# Nanobody swaps against a Streptomyces YcaO domain-containing protein

Target, a YcaO domain-containing protein from Streptomyces (possibly one domain of it): MHDEFLCHVTAYGVCGGRRIGVPLGTYRAPTLALALWWLRDRASWMAERLDPRPEAEHFPPSSLVPVADTVPDVPAALRTWCGDVDQQELVADELAAGRLVRIAVSDDTTEYELLAESVDALRMQRTIPALVMPVA

Starting nanobody: EVQLVESGGGVVQPGGSLRLSCAASGSTNKINEYYWYRQAAGIERELIATIKKKDKTEYVDSVKGRFTISRDNSENTMYLQMNSLRAEDTGLYYCAADIKYRFISFLYWGQGTLVTVSS

Residues are numbered sequentially along each chain, not by an antibody scheme. All structures and binding effects here are computed from modelled interfaces, not measured.

The site is a target strand and the helical surface beside it. In the binder's CDR3, F103, S105 and L107 form backbone hydrogen bonds with target A104, R102 and L100. Binder Y101, F103, I104 and F106 cover a largely hydrophobic patch that includes target W81, L90 and V91. Binder Y108 meets target E94 and R99, and framework R45 reaches target Q125. Each trial modifies the template, the best design so far.

## Trial 1: I104R + L107Y

Think of I104R + L107Y as a predicted downgrade to binding. In the template, binder I104 nestles among target W81, Q87, V91 and I103, while binder L107 lies against target L100. The variant has no reliable placement. A long, charged arginine may suit that greasy pocket poorly, but either swap could be responsible.

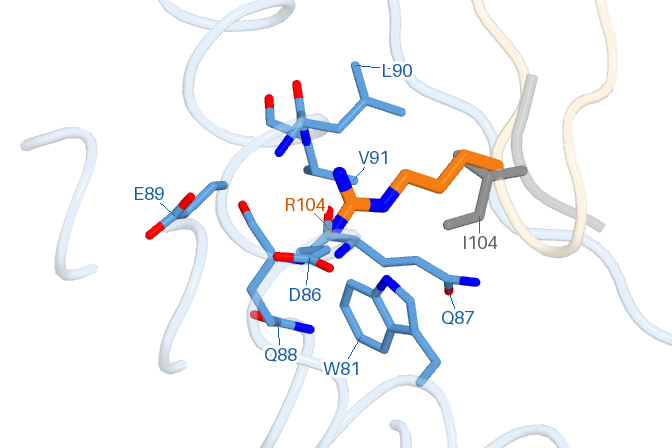
I104R laid onto the template's pose, with the old side chain gray, the new one orange and target residues, including W81, Q87 and V91, blue. Here and below, any dashes link polar atoms that lie close in one sampled model; the text counts only contacts that most of the models share.

## Trial 2: Y101R

Y101R probably impairs binding, according to the prediction. The tyrosine rests on target L90, and with arginine the binder finds no convincing pose. A charged group is plausibly a poor substitute for an aromatic face against leucine.

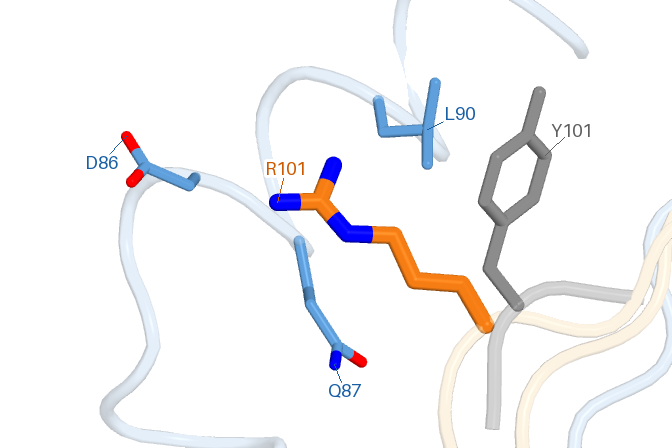
Y101R beside target D86, Q87 and L90.

## Trial 3: Y108Q

What Y108Q does, basically, is reduce predicted binding. The tyrosine hydrogen-bonds to target E94 and R99 and lies along that arginine. Glutamine can also form hydrogen bonds, but offers arginine neither a ring nor an opposite charge. That may explain the loss, though the variant's pose is too uncertain to tell.

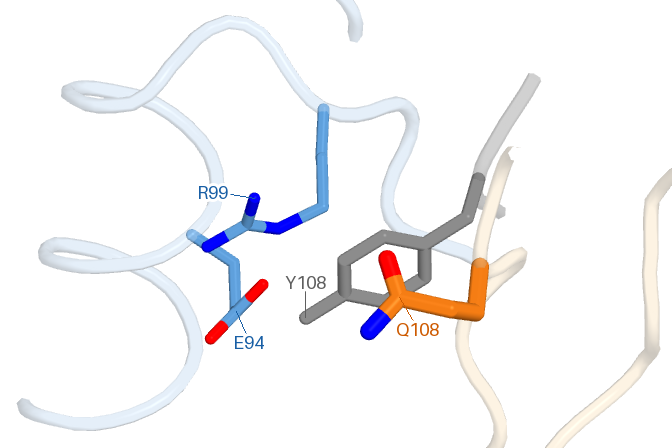
Y108Q with target E94 and R99.

## Trial 4: F106I + Y108F

Think of F106I + Y108F as neutral for modelled binding. Binder I106 keeps the phenylalanine's contacts with target L90 and E94 but misses V91 and V101. Binder F108 still leans on target R99, without the hydroxyl's hydrogen bonds. Elsewhere, binder Y101 gains target Q87, and binder L107 loses its backbone bond to target L100. The hydroxyl looks dispensable in this pairing, and the template stays unchanged.

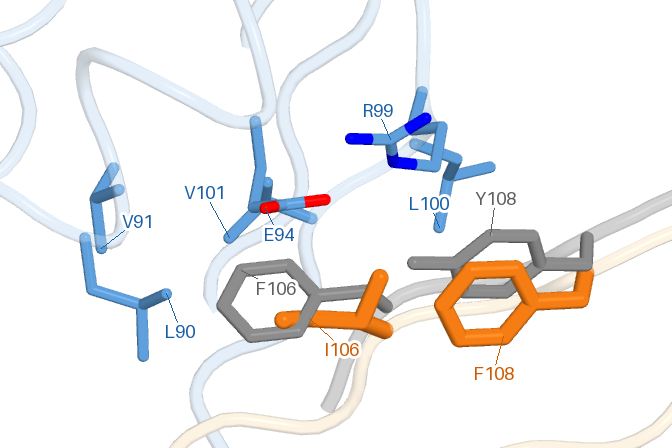
F106I + Y108F among target L90, V91, E94, R99 and V101.

## Trial 5: I104F + Y108F

I104F + Y108F probably weakens binding, as computed. The swaps replace the isoleucine beside target W81 and V91 and remove the hydroxyl bonded to target E94 and R99. No dependable pose results. Since Y108F is tolerated alongside F106I, crowding by the larger ring at 104 is the likelier cause, although I104F is not tested alone.

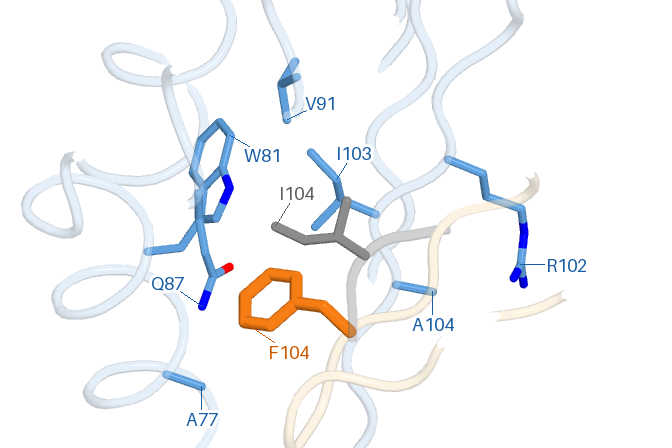
I104F with target W81, Q87, V91 and I103.

## Trial 6: S105D

What S105D does, basically, is lower expected binding. The serine pairs with target R102 through its backbone, and the variant cannot be placed with confidence. An acid near arginine might look attractive, but aspartate is a poor strand former and may unsettle that pairing.

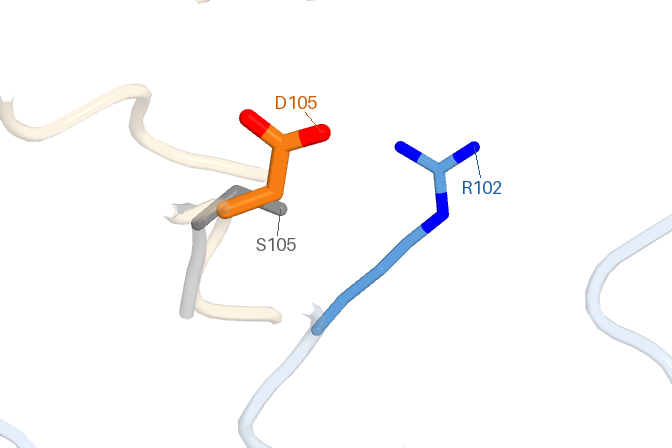
S105D laid onto the template's pose beside target R102.

## Trial 7: F106H

Think of F106H as a downgrade to computed binding. The phenylalanine touches target L90, V91, E94 and V101, whereas the histidine variant has no well-defined pose. Histidine keeps a ring but brings polar nitrogens, which may be costly to bury against leucine and valine.

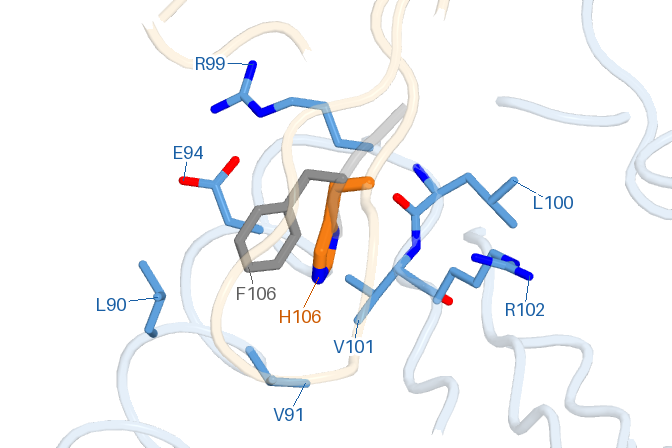
F106H laid onto the template's pose near target L90, V91, E94 and V101.

## Trial 8: F103I

F103I probably improves binding in the model, and the variant becomes the template. Isoleucine keeps the ring's contacts with target A77, W81, I103 and V105, along with the backbone bond to target A104. The differences lie elsewhere: binder R102 gains a salt bridge with target D84 and contact with target Q87, while binder F106 loses target V91. Beta-branched side chains favor strands, so isoleucine may help this stretch of CDR3 settle against the target.

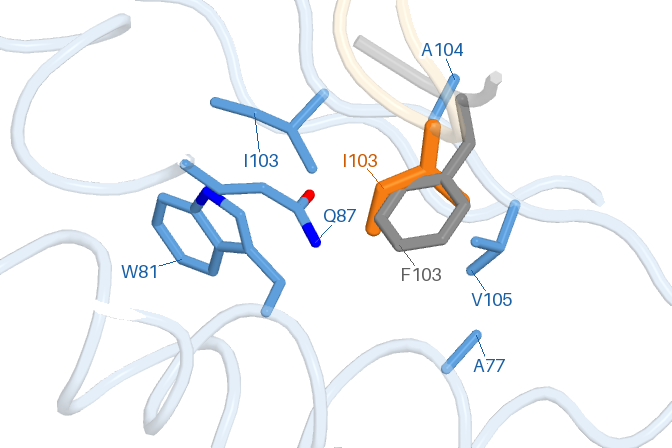
F103I among target A77, W81, I103, A104 and V105.

## Trial 9: F106H

What F106H does on this template is sharply reduce predicted binding. Binder F106 now sits against target L90, E94 and V101, and histidine again leaves the placement unresolved. The apparent dislike of polarity here persists with F103I in place.

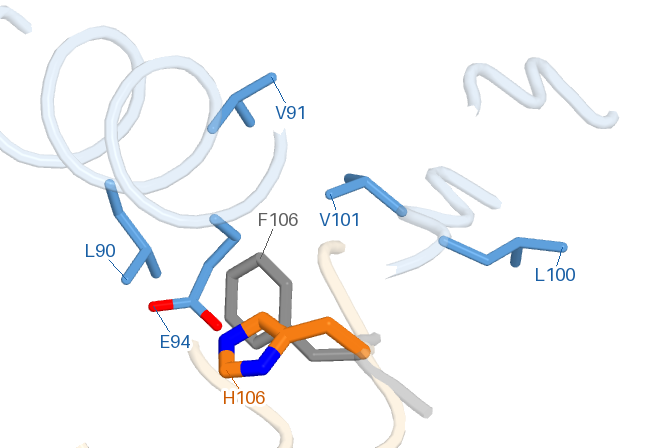
F106H with target L90, V91, E94 and V101.

## Trial 10: F106N

Think of F106N as a large predicted downgrade to binding. A small amide replaces the ring that covers target L90 and V101, and no trustworthy pose emerges. As with histidine, the likely problem is a polar group giving up water for mostly nonpolar neighbors.

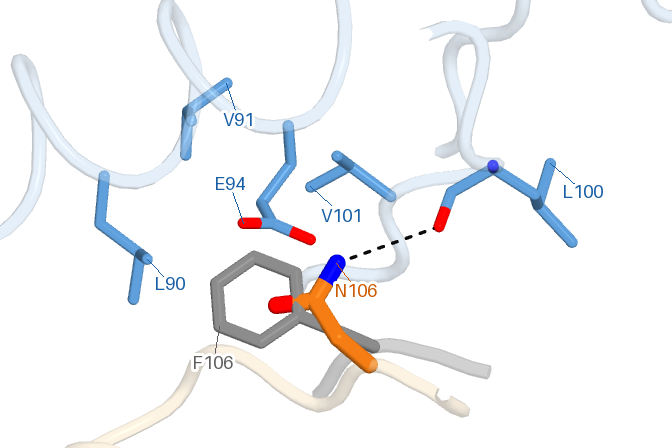
F106N beside target L90, V91, E94 and V101.

## Trial 11: Y108D

Y108D probably makes no difference to modelled binding, and it is not kept. In this template the tyrosine hydrogen-bonds to target E94 and rests against target R99. Aspartate trades those contacts for a salt bridge with that arginine. Binder F106 also picks up target R99, while binder I104 loses target I103. Charge pairing seems an adequate substitute for the ring, and it is an option the uncharged glutamine lacks.

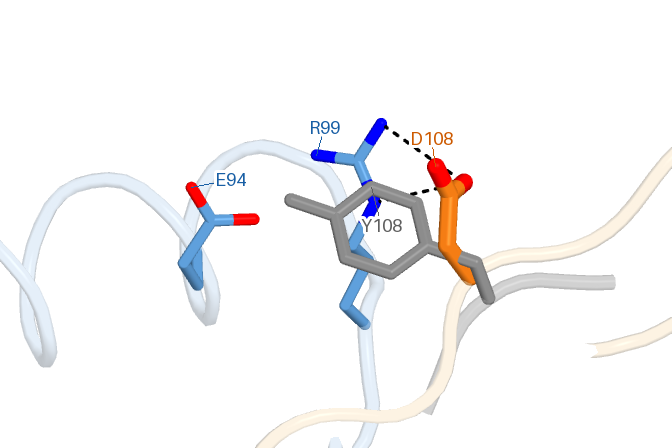
Y108D with target E94 and R99.

## Trial 12: S105G + L107Y

What S105G + L107Y does, basically, is cut expected binding severely. Both original residues belong to the backbone pairing, opposite target R102 and L100, and the variant has no credible docked position. Glycine may make the strand too flexible, or tyrosine may fit poorly against target L100. L107Y appears in both this losing pair and the earlier one, but neither isolates it.

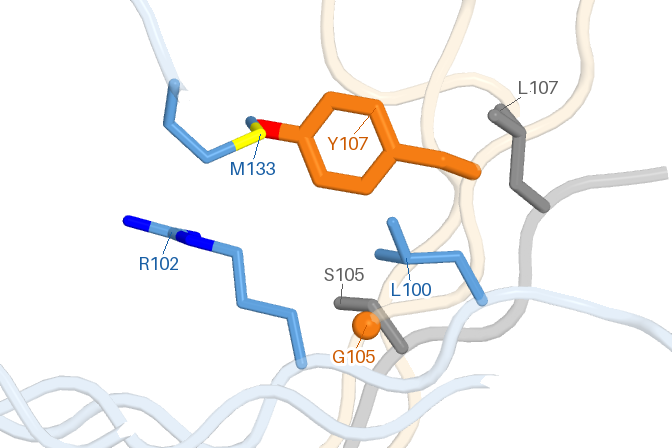
S105G + L107Y near target L100, R102 and M133.

## Trial 13: I104N

Think of I104N as an upgrade to predicted binding, and it joins F103I in the template. Isoleucine makes only packing contacts, with target W81, Q87, V91 and I103. Asparagine instead hydrogen-bonds to target W81 and Q87, and binder F106 regains target V91. Although the pocket looks greasy, tryptophan's ring NH and glutamine's amide are polar, and a compact side chain that satisfies them appears to fit better.

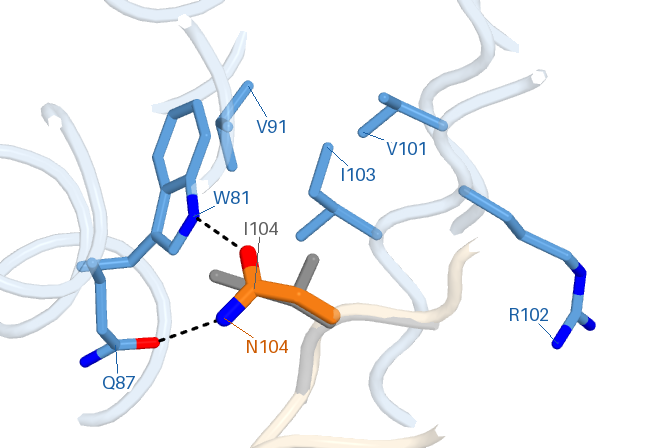
I104N among target W81, Q87, V91 and I103.

## Trial 14: N104T

N104T probably leaves computed binding about the same, so N104 stays. Threonine preserves the hydrogen bonds to target W81 and Q87 and adds contact with target I103. Binder Q39 reaches target P129, while binder Y101 and R102 lose touch with target Q87. The tie suggests that compact hydrogen bonding matters more than the amide itself.

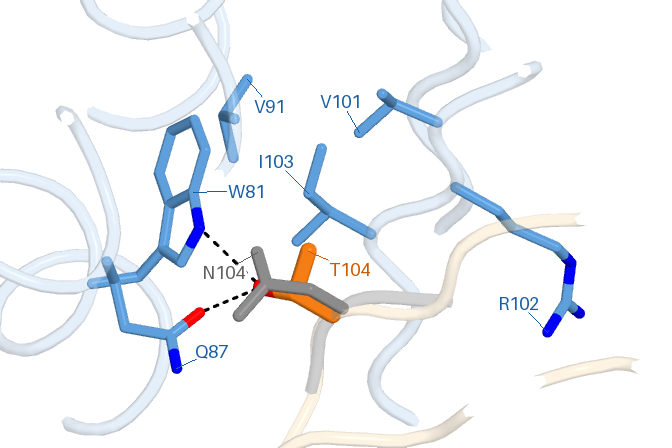
N104T with target W81, Q87 and I103.

## Trial 15: F106A

What F106A does, basically, is leave predicted binding as it was, and the template is unchanged. Alanine gives up target L90, V91 and V101, retaining only E94. Binder N104 now lies against target Q87 and shifts its hydrogen bond to that residue's backbone, and binder Y108 gains packing against target E94. Bulk at 106 seems unnecessary on this template, which points to polarity as the trouble with histidine and asparagine.

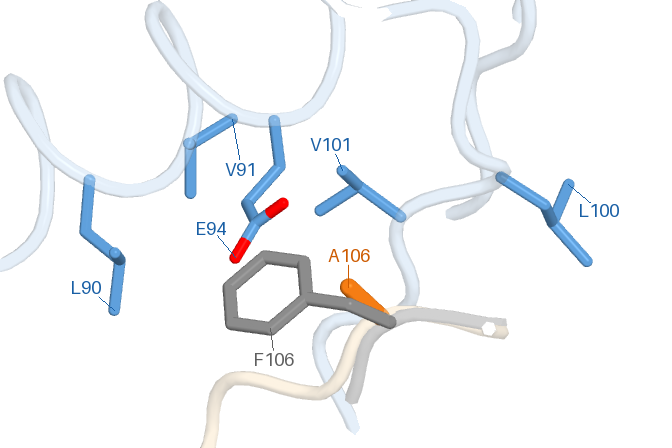
F106A beside target L90, V91, E94 and V101.

## Trial 16: S105Y + F106A

Think of S105Y + F106A as a modelled upgrade to binding, and both swaps are kept. Binder Y105 retains the backbone bond to target R102 and adds packing against target R102 and A104, while binder A106 again touches only target E94.

Binder D98 gains a salt bridge with target R102, and binder Q39 and Y101 reach target P129 and D86, respectively. Binder N104 loses its bond to the side chain of target Q87, and binder L107 its packing against target L100. Because F106A alone is neutral on the same template, the gain likely comes from the tyrosine, though it may depend on the neighboring alanine.

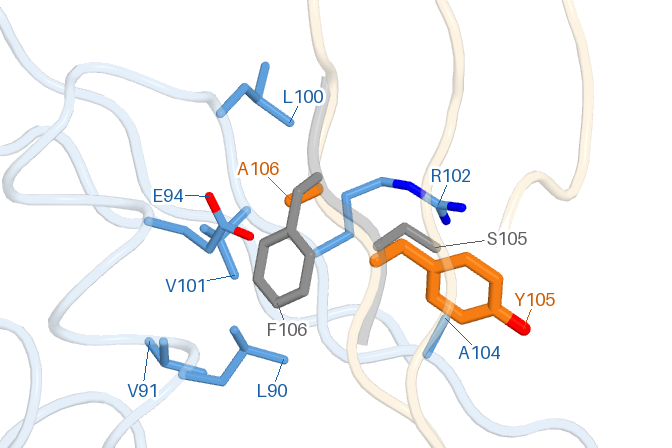
S105Y + F106A with target L90, E94, R102 and A104.

## The final design: F103I + I104N + S105Y + F106A

The best design overall, predicted to bind far better than the start: EVQLVESGGGVVQPGGSLRLSCAASGSTNKINEYYWYRQAAGIERELIATIKKKDKTEYVDSVKGRFTISRDNSENTMYLQMNSLRAEDTGLYYCAADIKYRINYALYWGQGTLVTVSS

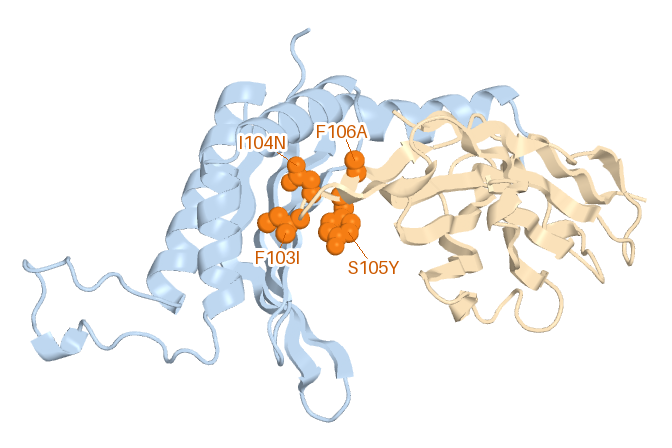
The final complex, with the target pale blue, the binder pale orange and the side chains that differ from the start as orange spheres.

## What this target wants

The predictions favor a CDR3 that runs along the target strand, with binder positions 103, 105 and 107 bonded through the backbone to target A104, R102 and L100. In the confidently modelled final interface, binder D98, R102 and E44 add salt bridges to target R102, D84 and R126, respectively. Framework Q39, R45, L92 and L114 meet the target between Q125 and P134.

On the binder, the predictions favor isoleucine over phenylalanine at 103, and asparagine or threonine at 104 to hydrogen-bond with target W81 and Q87. They favor tyrosine at 105 against target R102 and A104, at least with alanine next to it. Position 106 does best nonpolar but can be small. Position 108 accepts an aromatic ring or aspartate facing target R99. Y101 and L107 are worth retaining, though few alternatives are tested.

The swaps to avoid, by these predictions, are arginine at 101, aspartate at 105, histidine or asparagine at 106, and glutamine at 108. Arginine or phenylalanine at 104, glycine at 105 and tyrosine at 107 are also suspect, but the evidence against them comes only from paired swaps.